Engineer: The target is small ribosomal subunit protein eS12 from Plasmodiidae: MSDVESADNNVVVEEKAVFDNVTAIQKVIKNAHVHDGLKIGIREVIKSIESQEAKVCFLSDVCSEPAYKKLITTLCAEKNIPLFMVQNDSKDLGHWAGLFKLDNEGNARKIIGASSVAVVDFGEDSAEKDFLLSQNQTVTA

The starting minibinder is: SSDDDDIAILKRILKILLKQLGAIIEEIIAQGGGDMDDELKKRLFDLADKIDEVMRKLEEAEDDN

Predicted complex (target, then binder):
Amino acid sequence: MSDVESADNNVVVEEKAVFDNVTAIQKVIKNAHVHDGLKIGIREVIKSIESQEAKVCFLSDVCSEPAYKKLITTLCAEKNIPLFMVQNDSKDLGHWAGLFKLDNEGNARKIIGASSVAVVDFGEDSAEKDFLLSQNQTVTA
Amino acid sequence: SSDDDDIAILKRILKILLKQLGAIIEEIIAQGGGDMDDELKKRLFDLADKIDEVMRKLEEAEDDN
């Protein structure tokens, strides 16, 4: 199901934003990680939301405990911070955030999981960032 | 093994902490979207810190280091 013709007249589509949500999320997280603009860990994520330093948050819908999911959703809504729930588990989110150990051959050997990630600095501008921020705050990827 | 027992203990602790988090969330919702008072905010951050510590220990234990 590509960008069907009913969506072709959408101005957002004309920015060449033909991304799936997961690919765009990965790029945004990677760009932020390179610029040390990620907050990882429950305390740091909550703190960044409360202080409104967080520009966007990503949450693993599959692995997050219902209580934590509800907390982050409530806080992001109160602070008007976009929240994206991904269907990937915490290991995927951790991998995108650079939480892994490398072996002697430079391969990712151990991936450390992250249930949520908050972006406080996007780093390099990207079409992926613009695409994500133009959508509903609660997008399931 | 002793590592498996440690993981089981940490998971039990995490479950308790997440239950406490749920109670705090219910208090936040009951305030009707108003400002979280300072006492509730402190309880939330203290609990989040404990949960982070337990999750970090779980990750270390499951890493088999």

Analyst: Every structure and binding outcome discussed here is computed rather than measured.

Engineer: What happens with glutamine in place of both Phe45 and Asn65 in the binder? Phe45, on helix 2, rests against the target's Ile46, Lys47 and Glu50 and makes a backbone hydrogen bond to its Arg43. Asn65 has no lasting contact.

Analyst: This variant is predicted to destabilize the complex, so the starting design remains our reference for comparison. No reliable binding arrangement emerges. Losing the aromatic ring is a plausible cause, though the two mutations are not separated.

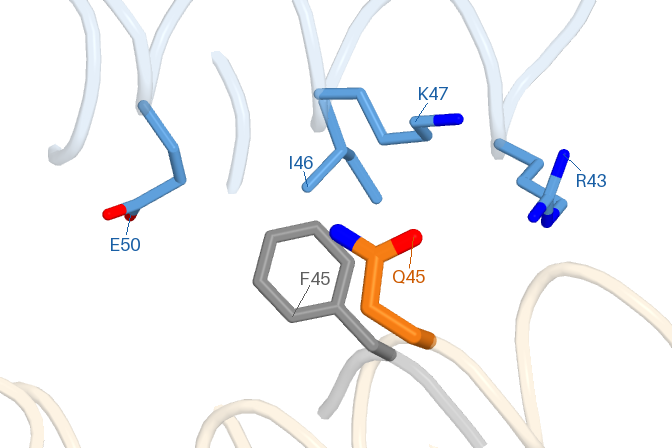
Glutamine (orange) in place of binder Phe45 (gray), with target Arg43, Ile46, Lys47 and Glu50 (blue). Only one of the repeated predictions is pictured each time, with dashes for its possible hydrogen bonds; the text follows the consensus of the predictions, so the two can differ.

Engineer: How about phenylalanine in place of Leu21 and tyrosine in place of Asn65? Leu21, on helix 1, sits against target Ala67, Tyr68 and Leu71.

Analyst: Predicted stability is about the same, and neither is kept. Phe21 meets target Ile42 and Tyr68, while Tyr65 finds no partner. Contacts gained and lost elsewhere may balance out.

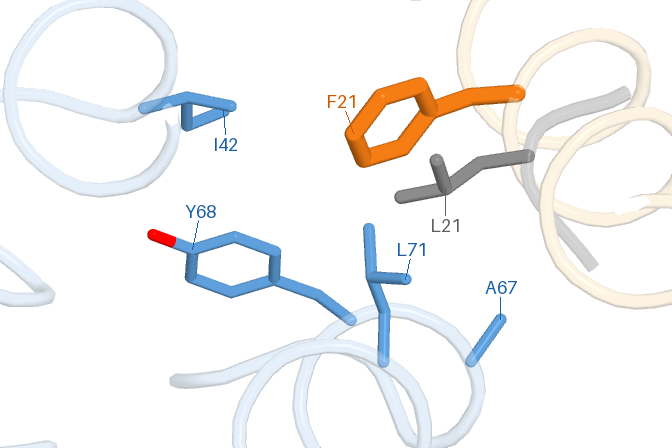
Phenylalanine in place of Leu21, with target Ile42, Ala67, Tyr68 and Leu71.

Engineer: And tryptophan in place of Leu21, against that same patch?

Analyst: That is predicted to destabilize the complex. The binder cannot be placed with confidence, perhaps because the double ring is too bulky for this site.

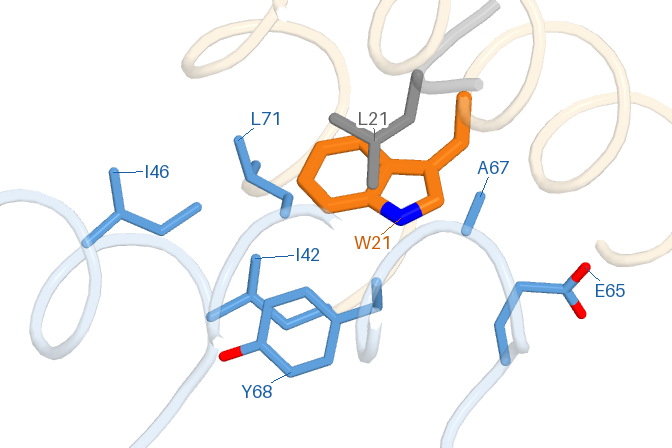
Tryptophan in place of Leu21, with target residues including Ala67, Tyr68 and Leu71.

Engineer: What about valine in place of Leu21?

Analyst: Modelled stability hardly moves, so leucine stays. Valine still reaches target Ala67 and Leu71 but loses Tyr68. The site seems to accept hydrophobic side chains of several sizes, short of tryptophan.

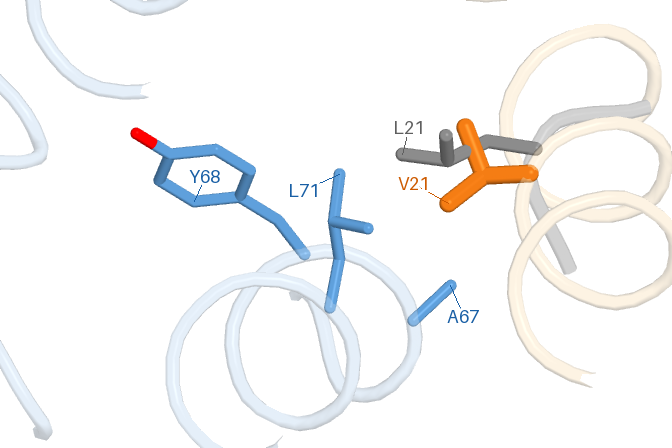
Valine in place of Leu21, with target Ala67, Tyr68 and Leu71.

Engineer: Leu18, on helix 1, lies against target Glu65. What does tyrosine in its place do?

Analyst: It is predicted to stabilize the complex greatly, and this variant becomes the reference. Tyr18 lies against the same glutamate, and binder Met36 gains contact with target Glu50. The ring may cover the surface better, but the contacts do not explain so large a gain.

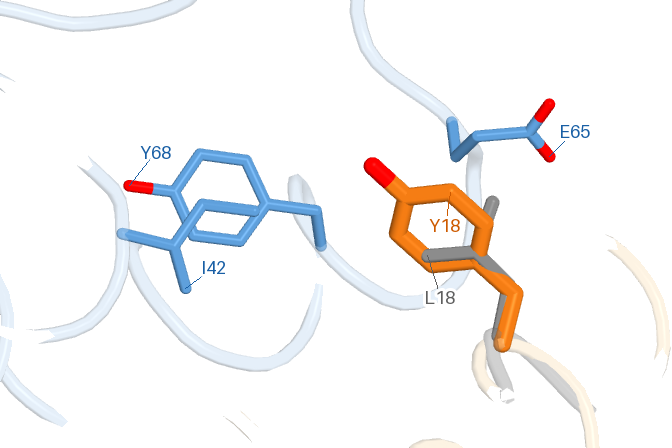
Tyrosine in place of Leu18, with target Ile42, Glu65 and Tyr68.

Engineer: What about valine in place of Gln31 and aspartate in place of Glu59? Gln31 has no regular partner, while Glu59, on helix 2, now forms salt bridges with target Lys101 and Lys110.

Analyst: Together they are predicted to destabilize the complex. Val31 remains unengaged, Asp59 makes only a backbone hydrogen bond to target Lys110, and binder Asp63 loses its bridge to target Lys101. Poorer charge pairing may be responsible.

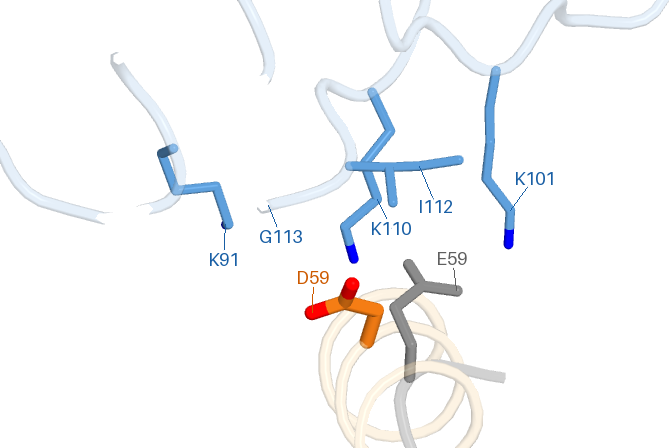
Aspartate in place of Glu59, with target residues including Lys101 and Lys110.

Engineer: And aspartate in place of Glu59 alone, facing those two lysines?

Analyst: This too is predicted to destabilize the complex. Both salt bridges survive here, so the contacts offer no clear explanation. Aspartate is one carbon shorter and may pair with less favorable geometry.

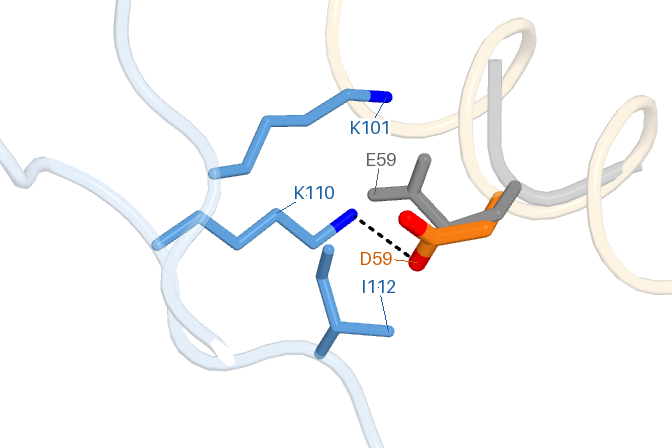
Aspartate in place of Glu59, with target Lys101, Lys110 and Ile112.

Engineer: How do proline in place of Gly33 and asparagine in place of Asp63 fare? Gly33, between the helices, grazes target Glu78. Asp63, in the tail, bridges to target Lys101, Arg109 and Lys110.

Analyst: The pair is predicted to destabilize the complex. Pro33 holds no contact, and Asn63 only brushes target Lys91, Ile111 and Ile112. Binder Glu59 also trades target Lys110 for Lys91. Removing a negative charge beside this basic patch is the likelier cause, though proline could contribute.

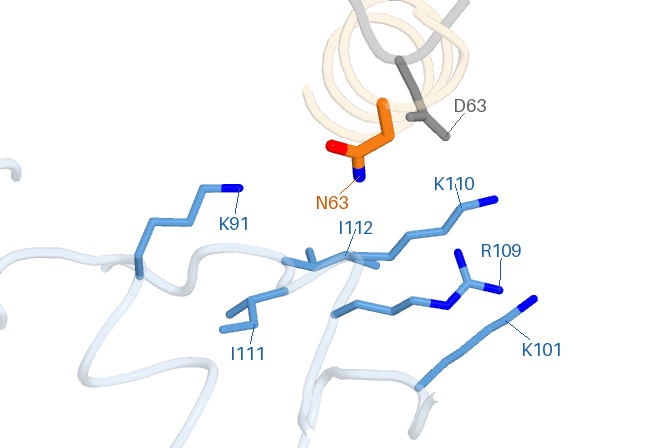
Asparagine in place of Asp63, with target residues including Lys101, Arg109 and Lys110.

Engineer: What about valine in place of Ile25 and tyrosine in place of Phe45? Ile25, on helix 1, contacts target Ala67, Lys70 and Leu71, and Phe45 contacts target Arg43, Ile46, Lys47 and Glu50.

Analyst: This variant is predicted to stabilize the complex, and both mutations join Tyr18 in the reference. Val25 keeps target Lys70 and Leu71. Tyr45 keeps all but target Glu50 and adds a backbone hydrogen bond to Arg43, while binder Ile29 settles against target Lys70. The helices may seat better, but neither mutation can be credited alone.

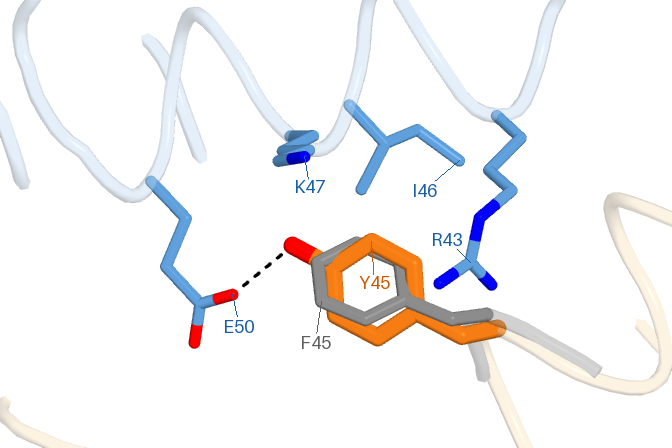
Tyrosine in place of Phe45, with target Arg43, Ile46, Lys47 and Glu50.

Engineer: And alanine in place of Gly22, with histidine in place of Arg56? Gly22 skims target Ala67, and Arg56 has no consistent partner.

Analyst: Computed stability is essentially unchanged, and the reference stands. Ala22 skims the same residue and His56 stays free, suggesting that neither position contributes much.

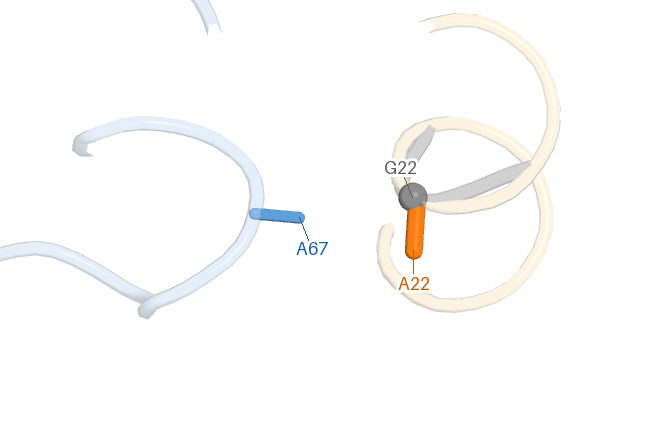
Alanine in place of Gly22, with target Ala67.

Engineer: What of proline in place of Gly33, beside target Glu78, plus glycine in place of Asp49? Asp49, on helix 2, leans on target Arg43 and forms a salt bridge with it.

Analyst: The complex is predicted to be about as stable, and neither is adopted. Pro33 still grazes the glutamate, and Gly49 scarcely reaches the arginine. Binder Tyr45 loses its packing against that arginine, and Glu59 its bridge to target Lys101. The Asp49 bridge appears dispensable, although the contacts do not show why these losses cost so little.

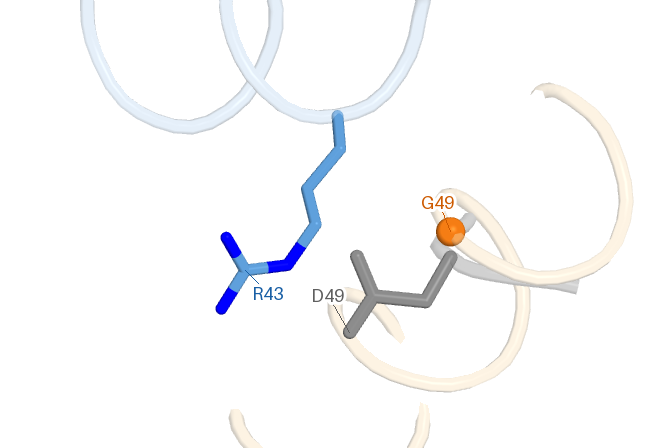
Glycine in place of Asp49, with target Arg43.

Engineer: Ile29, on helix 1, rests on target Lys70. What does leucine in its place do?

Analyst: It leaves predicted stability much as it was, so isoleucine stays. Leu29 makes only glancing contact with target Lys70 and Thr74, so close packing here is probably not essential.

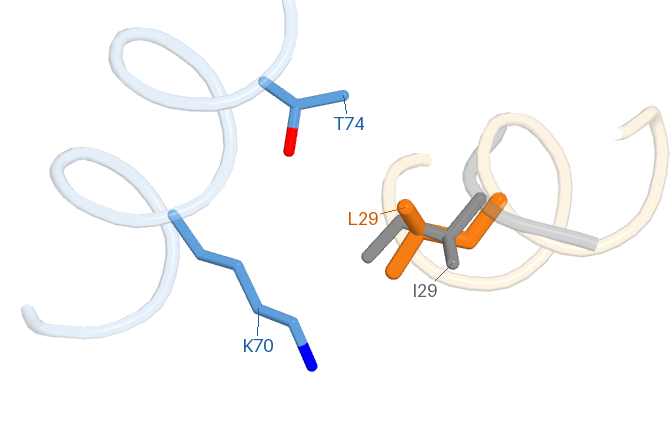
Leucine in place of Ile29, with target Lys70 and Thr74.

Engineer: How about tryptophan in place of Glu59 and glutamine in place of Asn65? Glu59 pairs with target Lys101 and Lys110, and Asn65 now brushes target Arg109.

Analyst: These mutations are predicted to destabilize the complex. Trp59 lies on target Ile112, Gln65 has no lasting contact, and binder Asp63 loses its bridge to target Arg109. Hydrophobic contact apparently cannot replace the lost charge pairs.

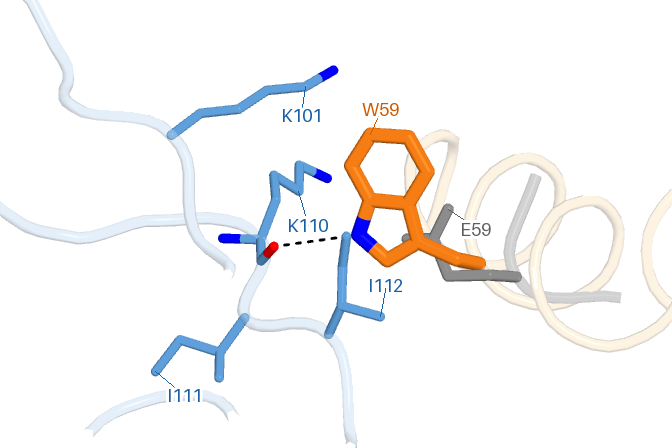
Tryptophan in place of Glu59, with target Lys101, Lys110, Ile111 and Ile112.

Engineer: What about lysine in place of Glu26, which bridges from helix 1 to target Lys70, with proline in place of Gly33 near target Glu78?

Analyst: No real change in stability is predicted, and the reference holds. Lys26 finds no partner, while Pro33 keeps its light touch. The lost bridge may be worth little because water competes for exposed charges. Proline has now been tolerated twice, which points toward Asn63 as the earlier problem.

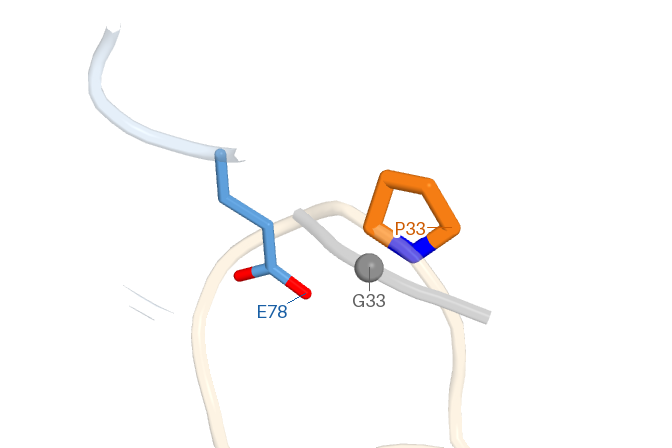
Proline in place of Gly33, with target Glu78.

Engineer: And glutamate in place of binder Asp46, which just reaches target Arg43 from helix 2?

Analyst: Expected stability is similar, so aspartate remains. Glu46 has the same charge and the same faint contact, which probably explains the result.

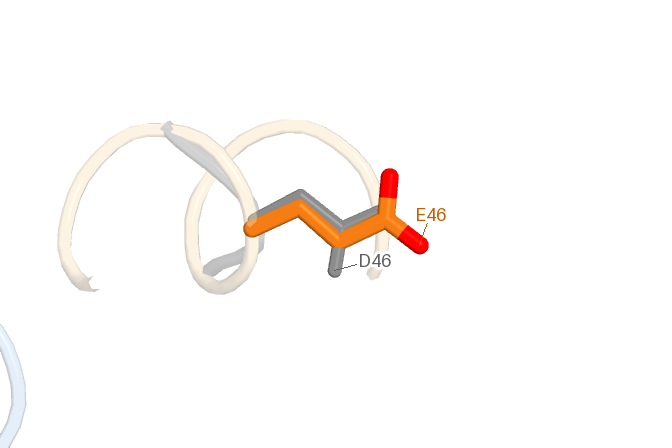
Glutamate in place of binder Asp46, with no target residue close enough to draw.

Engineer: What happens with glutamate in place of Asp63 and tryptophan in place of Asn65? Asp63 currently bridges to target Lys101 and Arg109, and Asn65 brushes that arginine.

Analyst: The combination is predicted to destabilize the complex. Both new residues merely graze target Lys110, and binder Glu59 loses both its salt bridges. Either the longer acid or the bulky ring might displace the tail.

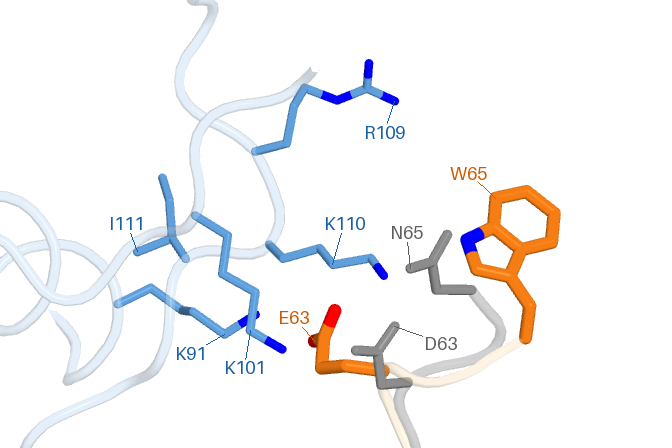
Glutamate in place of Asp63 and tryptophan in place of Asn65, with target residues including Lys101, Arg109 and Lys110.

Engineer: Which design comes out best overall?

Analyst: The one carrying Tyr18, Val25 and Tyr45, which has a confidently modelled interface and is predicted to form a far more stable complex than the starting design: SSDDDDIAILKRILKILYKQLGAIVEEIIAQGGGDMDDELKKRLYDLADKIDEVMRKLEEAEDDN

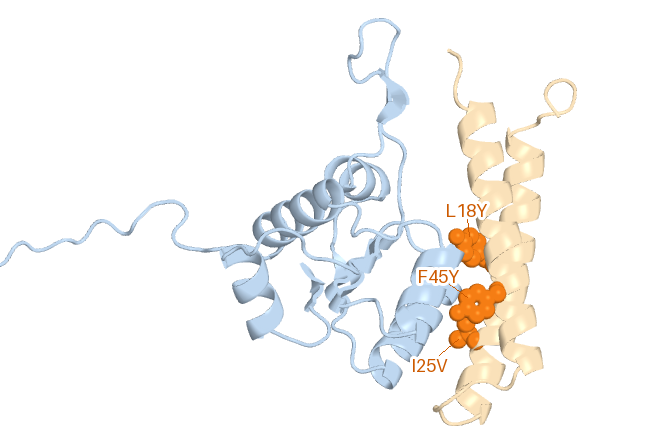
The final complex, with the target pale blue, the binder pale orange and the mutated side chains as orange spheres.

Engineer: What does this target want from a binder?

Analyst: On helix 1, the predictions favor tyrosine at 18 against target Glu65, the clearest single gain, and moderately sized hydrophobic residues at 21 and 25 around target Leu71. On helix 2, they favor an aromatic residue at 45 against target Arg43, Ile46 and Lys47. Binder Leu44, Ala48 and Ile51 add packing, and Asp52 hydrogen bonds to the backbone of target Ile42 and Arg43, though no variant tests those four.

They also favor glutamate at 59 and aspartate at 63, facing the target's Lys101, Arg109 and Lys110. The salt bridges from binder positions 26 and 49 seem to matter less. The predictions argue against tryptophan at 21 and a shorter acid at 59 and, less certainly because these mutations come in pairs, against losing the ring at 45, removing the charge at 59 or 63, or enlarging the tail's side chains.